Side-chain edits in a nanobody directed against a Tsukamurella spumae NADAR family protein

The site on the NADAR family protein from Tsukamurella spumae posed a mixed chemical problem. Its largely helical surface set aromatic and aliphatic side chains beside carboxylates and amides, so a binder had to cover the nonpolar patches while leaving the polar groups either paired or in water. The binder was a nanobody (VHH). Every structure and change in binding described here came from computation, not experiment.

Target sequence: MRVIDSFRGEHFFLSNFYPVGIRFRGNIFPSAEHAFMSAKTADERRIEAIRTAATPADAQRIGRSVPLVPDWDRIRFDVMAEVITAKFD

Starting nanobody: QVQLQESGGGLVQPGGSLRLSCAASGSDTNFNLMGWYRQDPGKGRELVALIFRSGTTYYAGSVKGRFTISRDNAKNTVYLEMSSLKPEDTAVYYCNALRVYSYYSLSRFWGQGTQVTVSS

Backbone model:
Amino acid sequence: MRVIDSFRGEHFFLSNFYPVGIRFRGNIFPSAEHAFMSAKTADERRIEAIRTAATPADAQRIGRSVPLVPDWDRIRFDVMAEVITAKFD
Amino acid sequence: QVQLQESGGGLVQPGGSLRLSCAASGSDTNFNLMGWYRQDPGKGRELVALIFRSGTTYYAGSVKGRFTISRDNAKNTVYLEMSSLKPEDTAVYYCNALRVYSYYSLSRFWGQGTQVTVSS
Repeated sequence: MRVIDSFRGEHFFLSNFYPVGIRFRGNIFPSAEHAFMSAKTADERRIEAIRTAATPADAQRIGRSVPLVPDWDRIRFDVMAEVITAKFD
Repeated sequence: QVQLQESGGGLVQPGGSLRLSCAASGSDTNFNLMGWYRQDPGKGRELVALIFRSGTTYYAGSVKGRFTISRDNAKNTVYLEMSSLKPEDTAVYYCNALRVYSYYSLSRFWGQGTQVTVSS
């Protein structure tokens, strides 16, 4: 059976906020949003601040101010694919 | 609309080899990743291997070193080279692709599956 599974709008956004442990690039993150925001930077102190943020909203707020890795705009959707795959394993 | 078509399954003896192919057709086939899952009757689907658009790969521990995933972006096709096959590799193998359109939008596509049977 061919199955097409699409997820859009605020429901997709809210599922990134769901509190579930994500093993991503050698770290455990409390949500997909934490993991995604951590990938924006190579700064280890900022990554740890994001990982330990109390909520996905806090992780997102911290992630808005981090120094970005090179080519972030080009790679961010590939990074999202990596995070989403880790979430569904 | 996207269609995934698997091929290459069949019956093979233990220690044998098979090559699975999954061709994608339709519009918007620039997938961020493609991969293979497998399923025994009465069990959930198990991730086997992934390949990202960048060429980065991932393998489940049970197949690492025996299976190789590769991708031809120009043909929108993913391959799974399976060697040193064991009876426990018997399953229906499903092709999977993920397309991320935005922070708020993605689609996941599945093929119909192809049977692999490893038996004397």

Residues were numbered sequentially along each chain, not by an antibody scheme. In the starting model, the nanobody's CDR1 and CDR2 loops lay against the target helix bearing Asp78, Ala81, Glu82 and Thr85. CDR3 touched the same helix and also reached target Phe12, Phe13, Glu33 and Phe36. In each round, a script edited the baseline, meaning the best design up to that point, and the variant was compared with it.

1. The first round combined N32I + S102A. Asn32 in CDR1 had hydrogen-bonded to target Asp78, while Ser102 in CDR3 had only grazed target Phe12 and Phe77. Computed binding went down, and the pair was dropped. The variant could not be placed reliably on the target. Isoleucine has no side-chain donor for a carboxylate, which offered a plausible cause, although the two edits were not separated.

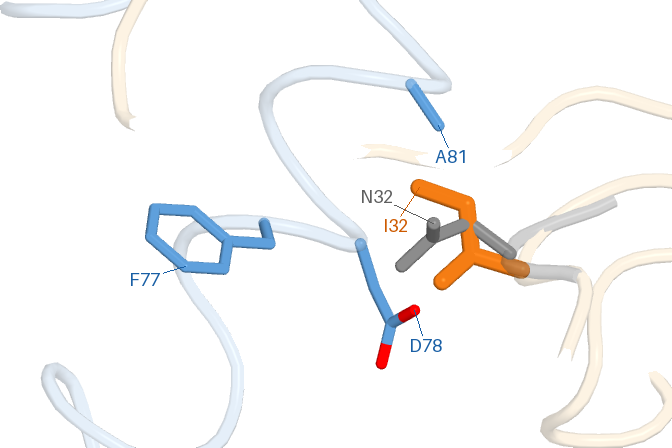
N32I, overlaid on the baseline pose, with the old side chain in gray, the new one in orange, and target Phe77, Asp78 and Ala81 in blue. Throughout, dashed lines are the polar contacts of just the one model drawn; the text follows the consensus of the predictions, so the two can differ.

2. R53S replaced the CDR2 arginine that had formed a salt bridge with target Asp78. The calculation disfavored the edit, and Arg53 stayed. No dependable binding geometry emerged, but a short, neutral serine could not have supplied the same charge pairing.

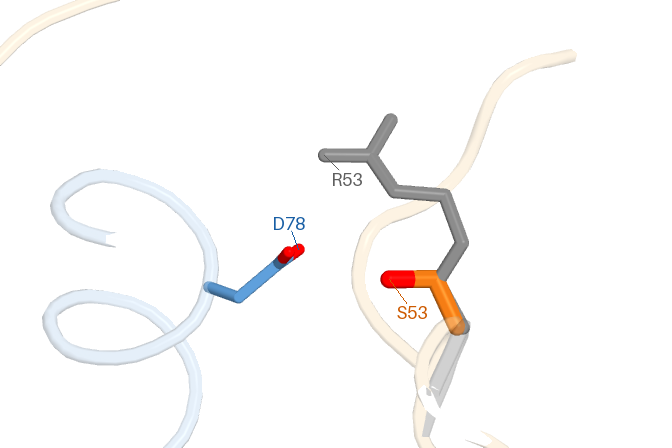
R53S, overlaid on the baseline pose, beside target Asp78.

3. F52N changed a CDR2 residue whose ring had rested on target Ala81 and Glu82. The modelled interface deteriorated, so the edit was discarded. The new contacts were uncertain. A small polar amide was probably a poor substitute for a broad ring lying across the nonpolar parts of the helix.

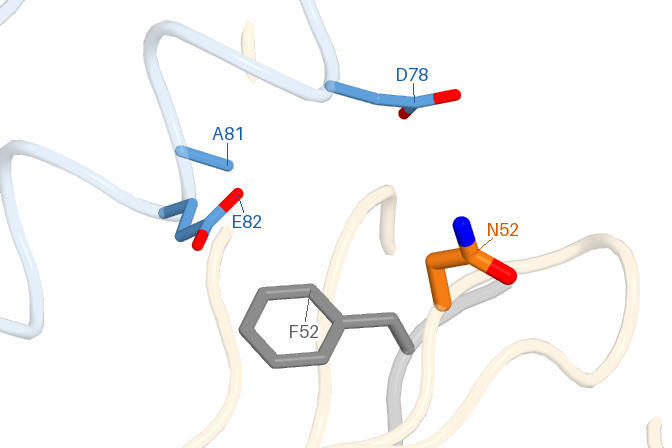
F52N with target Asp78, Ala81 and Glu82.

4. L98Y + F109Y placed two tyrosines in CDR3, where Leu98 had packed against target Ala81 and Ile84 and Phe109 had brushed target Val3. The pair was predicted to destabilize the complex and was not kept. The model did not settle on a trustworthy arrangement. Crowding of the helix by the larger residue at position 98 was possible, but either edit could have been responsible.

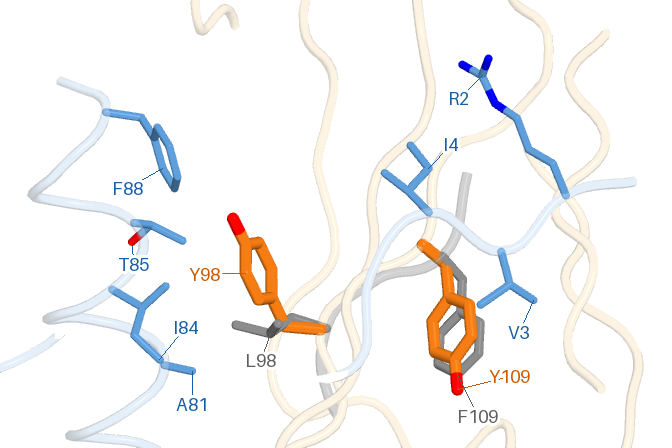
L98Y + F109Y with target residues including Val3, Ala81, Ile84 and Phe88.

5. L50V shortened a CDR2 side chain that had lain against target Thr85. Computed binding went up, and the variant became the baseline. Val50 made only marginal contact with Thr85, but the nanobody shifted, bringing its Phe52 onto target Thr85, its Tyr101 onto target His11 and its Leu106 onto target Leu14. The smaller residue apparently allowed a better fit elsewhere at the expense of its own packing.

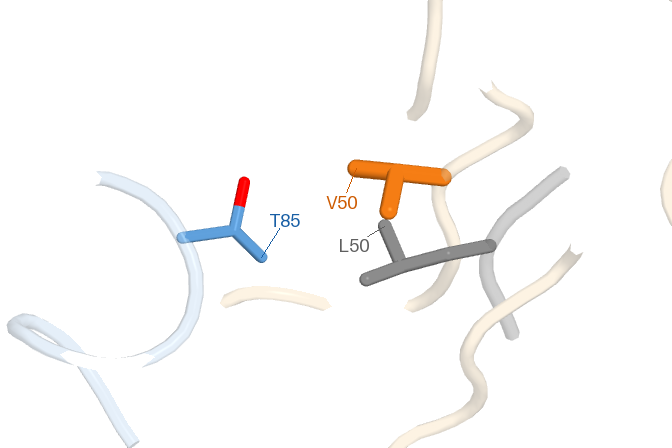
L50V beside target Thr85.

6. Y103S + F109Y altered two aromatic residues in CDR3. Tyr103 had hydrogen-bonded to target Glu33 and packed against target Phe36 and Met80, while Phe109 by now lay on target Gly9. The calculation strongly disfavored the pair, leaving the baseline unchanged. No reliable contacts could be assigned. Serine retains a hydroxyl but lacks the ring's reach and nonpolar surface, making Y103S a likely contributor, though its effect was not isolated.

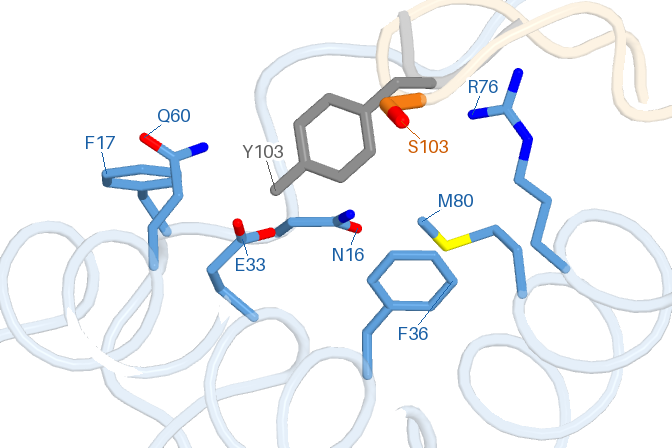
Y103S with target residues including Asn16, Glu33, Phe36 and Met80.

7. L33I + S107Y spanned CDR1 and CDR3. Leu33 had touched target Ala81, and Ser107 had hydrogen-bonded to target His11 and the backbone of target Glu10. The modelled interface deteriorated sharply, and neither edit was retained. The variant's position on the target was poorly defined. Isoleucine's branching near the backbone, or tyrosine's bulk in place of a small hydrogen-bonding group, might have disturbed the fit.

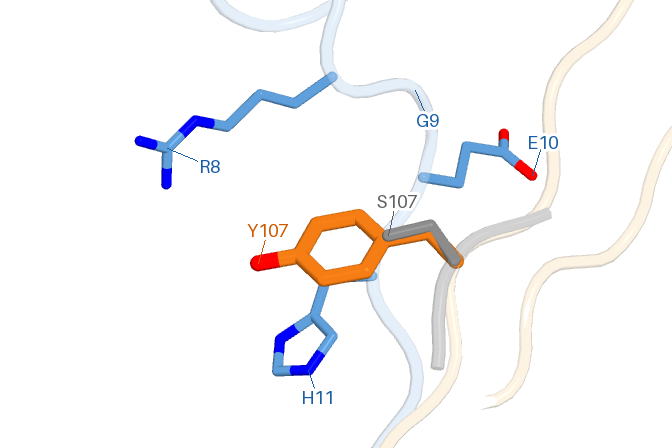
S107Y with target Arg8, Gly9, Glu10 and His11.

8. F52N + V100Q introduced two amides. Phe52 in CDR2 had covered target Ala81, Glu82 and Thr85, and Val100 in CDR3 had sat against target Phe77 and Met80. Computed binding went down steeply, and the baseline stood. Although the geometry was unresolved, polar groups probably suited these packing positions poorly. F52N alone had been tested on a different baseline, so the larger loss could not be assigned cleanly to V100Q.

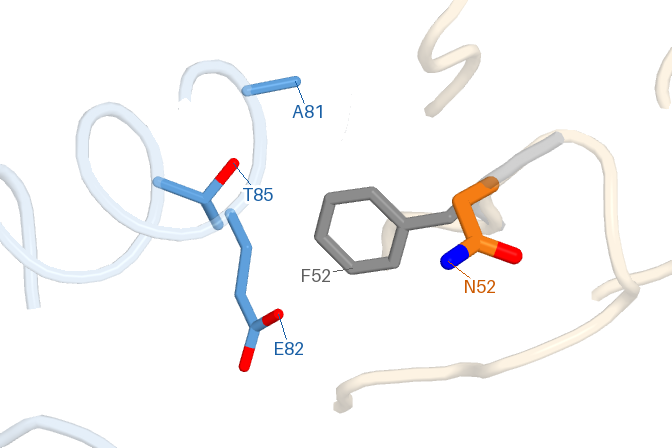
F52N, overlaid on the baseline pose, with target Ala81, Glu82 and Thr85.

9. L33A cut back the CDR1 leucine that had packed against target Ala81. The edit was predicted to stabilize the complex and joined L50V in the baseline. Ala33 had no persistent contact with the target, but nanobody Val50 now packed against target Thr85, and nanobody Val100 regained contact with target Ala81. As in round 5, removing bulk seemed to let other side chains settle onto the helix.

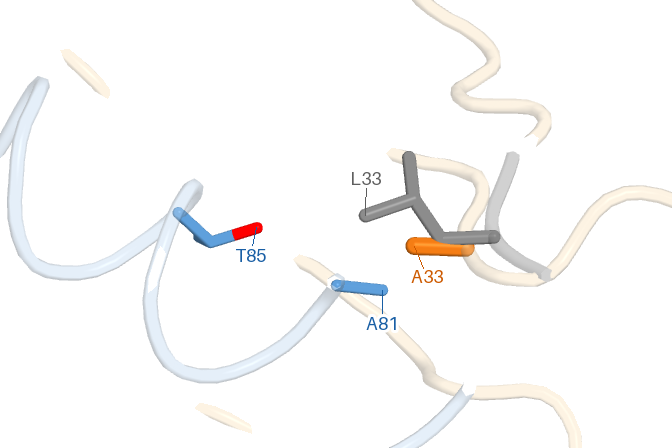
L33A with target Ala81 and Thr85.

10. S107G removed the CDR3 side chain that had hydrogen-bonded to target His11. Computed binding was essentially unchanged, and the baseline kept its serine. Gly107 made no lasting contact with the target. The hydrogen bond evidently contributed little net benefit, perhaps because water could satisfy the same groups.

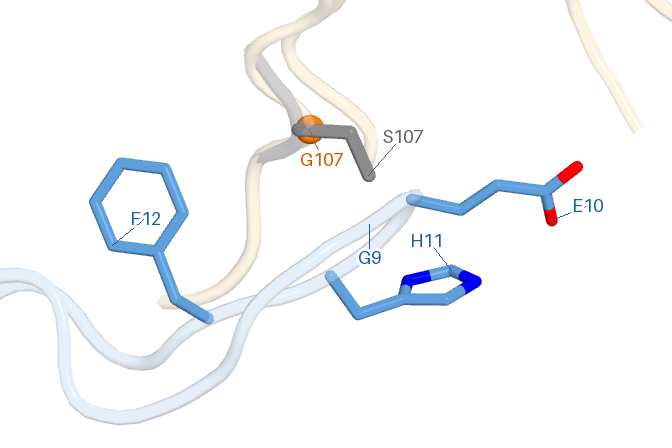
S107G with target Gly9, Glu10, His11 and Phe12.

11. L98Y + L106F exchanged two CDR3 leucines for aromatic residues. Leu98 had contacted target Ala81 and Ile84. Leu106 had packed against target Phe12, Leu14 and Ile84, with a backbone-to-backbone hydrogen bond to Phe12. The pair was disfavored by the calculation and set aside. Phe106 preserved the leucine's contacts, adding packing against target Phe88 and a backbone hydrogen bond to target His11, and nanobody Arg108 gained a salt bridge to target Glu10. Tyr98, however, kept Ile84 and lost Ala81. A poorer fit there would have agreed with round 4, but L98Y was never tested alone, and the contacts did not clearly explain the result.

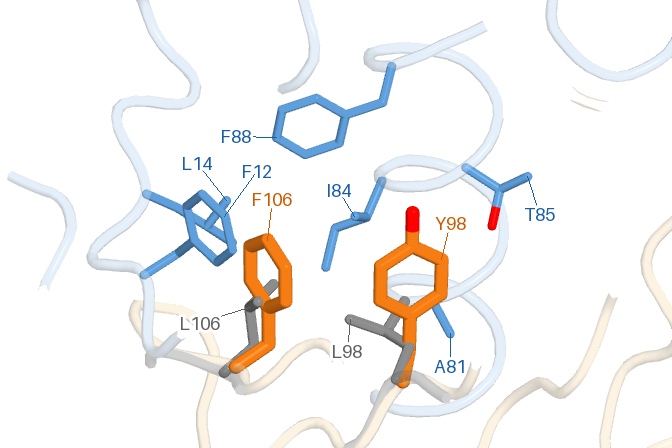
L98Y + L106F with target Phe12, Leu14, Ala81, Ile84, Thr85 and Phe88.

12. Y103H + L106R also fell within CDR3. Tyr103 had hydrogen-bonded to target Asn16 and Glu33 while resting on Phe36 and Met80, and Leu106 had made the contacts described in round 11. The modelled interface improved, and both edits entered the baseline. His103 retained the Glu33 bond and the ring packing, and made a backbone hydrogen bond to Asn16. Arg106 lost target Leu14 and the backbone bond to Phe12, but still packed against Phe12 and Ile84 and gained a hydrogen bond to Asn16. Histidine plausibly filled tyrosine's role in less space, while arginine combined a nonpolar stem with a polar tip. Neither edit could be credited separately.

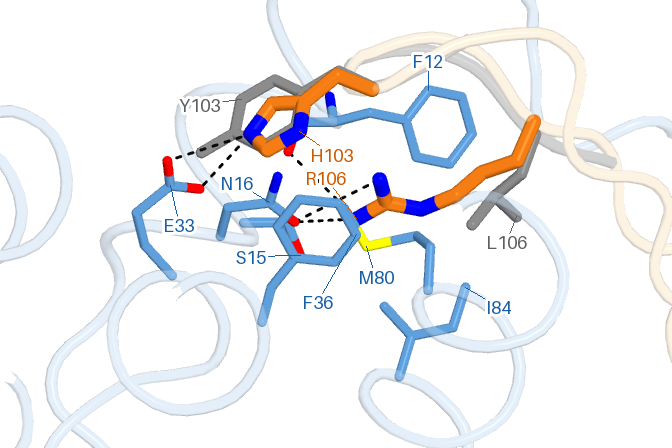
Y103H + L106R with target residues including Phe12, Asn16, Glu33, Phe36, Met80 and Ile84.

13. V100Y enlarged the CDR3 residue seated against target Phe77, Met80 and Ala81. It was predicted to destabilize the complex severely, and valine was retained. Tyr100 touched the same residues, and nanobody Asn32 gained contact with Phe77. However, nanobody Leu98 lost target Ile84, and nanobody His103 and Arg106 lost their hydrogen bonds to target Asn16. The large ring appeared to fit only by displacing other parts of CDR3.

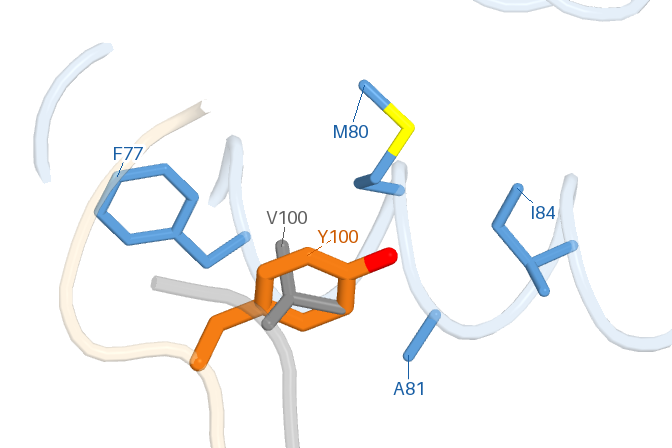
V100Y with target Phe77, Met80, Ala81 and Ile84.

14. R53I put a branched hydrocarbon in place of the CDR2 arginine, which had both packed against target Asp78 and formed a salt bridge with it. Computed binding went down, and the edit was dropped. Ile53 scarcely reached Asp78. Together with round 2, this suggested that neither a small polar nor a nonpolar side chain could replace the ion pair.

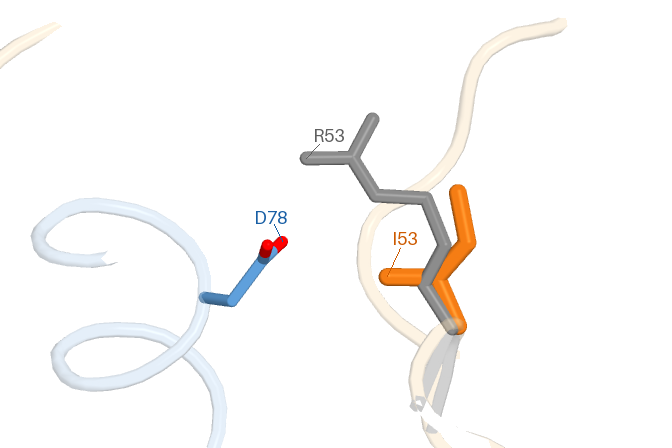
R53I beside target Asp78.

15. R53K substituted another cation for the same arginine facing target Asp78. The calculation disfavored the lysine, and Arg53 remained. The nanobody shifted, and Lys53 lay against Asp78 without forming a salt bridge. Positive charge alone therefore seemed insufficient, with arginine's longer reach and flat guanidinium group probably better matched to this carboxylate.

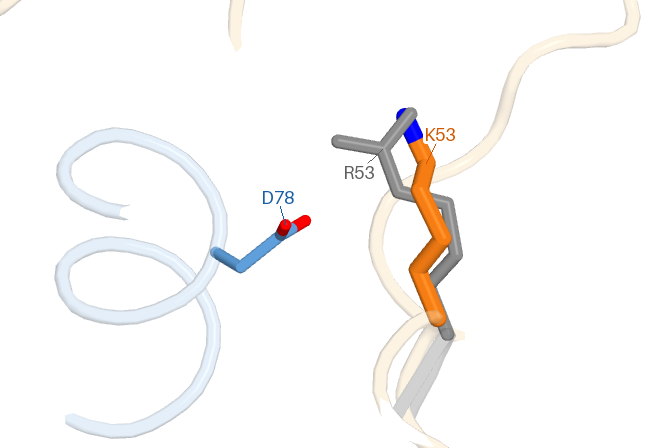
R53K beside target Asp78.

16. N32D converted the CDR1 amide that had hydrogen-bonded to target Asp78 into a carboxylate. The modelled interface deteriorated greatly, so the baseline was kept. Asp32 placed a negative charge close to that of Asp78. Because the side chain's size hardly changed, repulsion and loss of the hydrogen-bond donor were the likely causes.

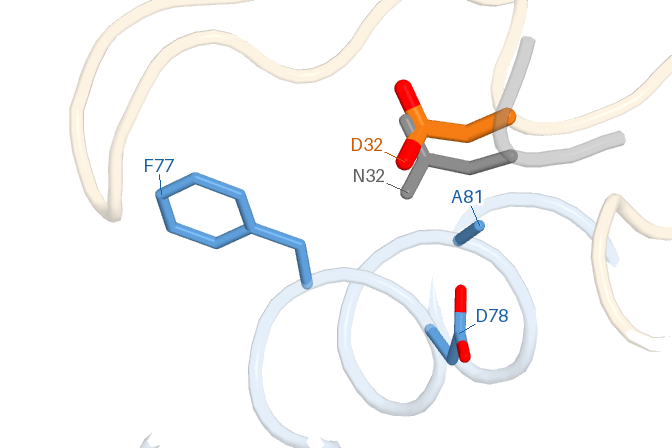
N32D with target Phe77, Asp78 and Ala81.

17. N32S replaced the same hydrogen-bonding partner of target Asp78 with a shorter, neutral residue. The edit was predicted to destabilize the complex and was not adopted. Ser32 only skimmed target Asp78 and Ala81, and nanobody Arg53 lost its packing against Asp78. Serine was probably too short to maintain the bond, although it avoided the repulsion inferred for aspartate.

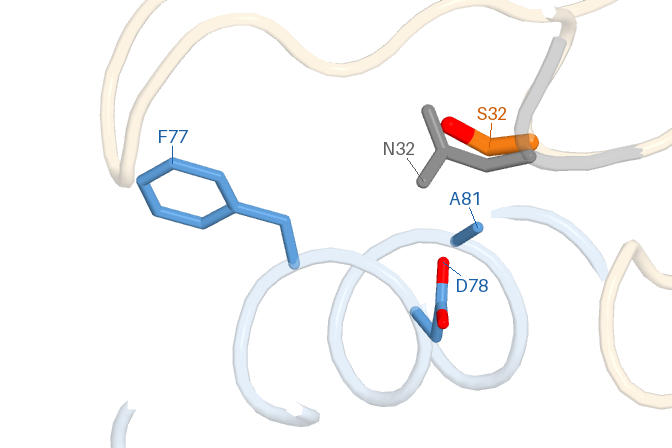
N32S with target Phe77, Asp78 and Ala81.

18. Y104P changed a CDR3 tyrosine that had lain against target Phe13 and hydrogen-bonded to target Gln60. Computed binding went down by a wide margin, and Tyr104 was kept. The model gave no credible placement for the variant. Proline lacks both the aromatic ring and the hydroxyl, and its constrained backbone might also have reshaped the loop.

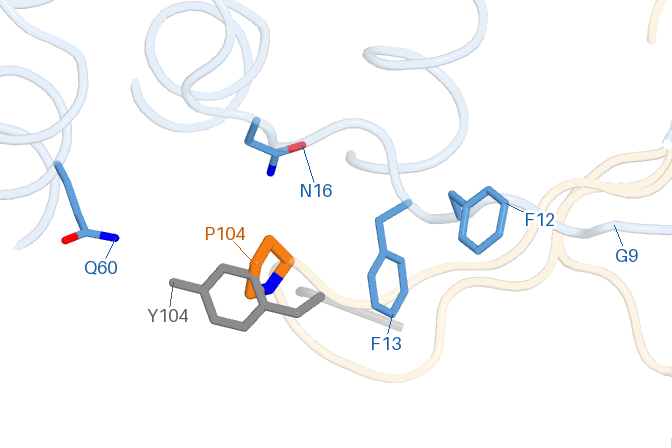
Y104P with target Gly9, Phe12, Phe13, Asn16 and Gln60.

The best design overall was the baseline established in round 12, carrying L33A + L50V + Y103H + L106R. The calculation strongly favored it over the starting nanobody, and its interface was predicted with confidence.

Final nanobody: QVQLQESGGGLVQPGGSLRLSCAASGSDTNFNAMGWYRQDPGKGRELVAVIFRSGTTYYAGSVKGRFTISRDNAKNTVYLEMSSLKPEDTAVYYCNALRVYSHYSRSRFWGQGTQVTVSS

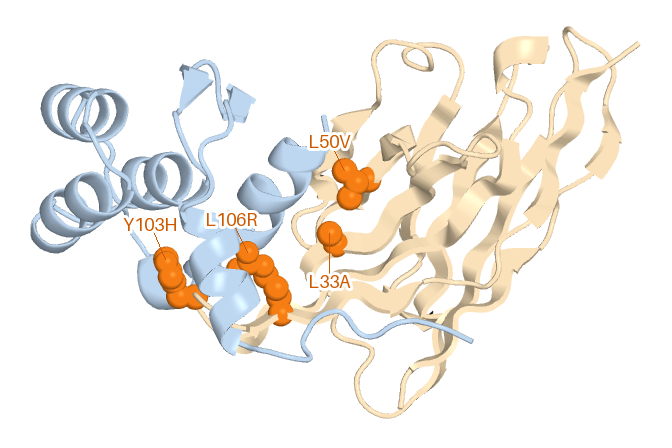
The whole final complex, with the target in pale blue, the nanobody in pale orange and the side chains that differ from the start as orange spheres.

Taken together, the predictions favored a binder that covered the target helix from Phe77 to Thr85 with nonpolar side chains of suitable size: an aromatic ring at binder position 52 and aliphatic residues at 98 and 100. Smaller residues at binder positions 33 and 50, alanine and valine, were preferred to leucine, apparently because they let other residues pack. Opposite target Asp78, the preferred partners were a neutral amide donor at 32 and arginine at 53, for which even lysine was no substitute.

In CDR3, the predictions favored His103 and Arg106 as a pair, both combining packing with hydrogen bonds around target Asn16 and Glu33, alongside Tyr104 against target Phe13 and Gln60. Binder position 107 tolerated glycine. Binder Tyr37 and Arg108 also touched target Phe88, and binder Tyr58 engaged target Asp89, but these positions were not tested. The changes to avoid, according to the calculations, were a negative charge beside target Asp78, loss of that residue's polar partners, a small amide at binder position 52, a bulky ring at 100 and proline at 104.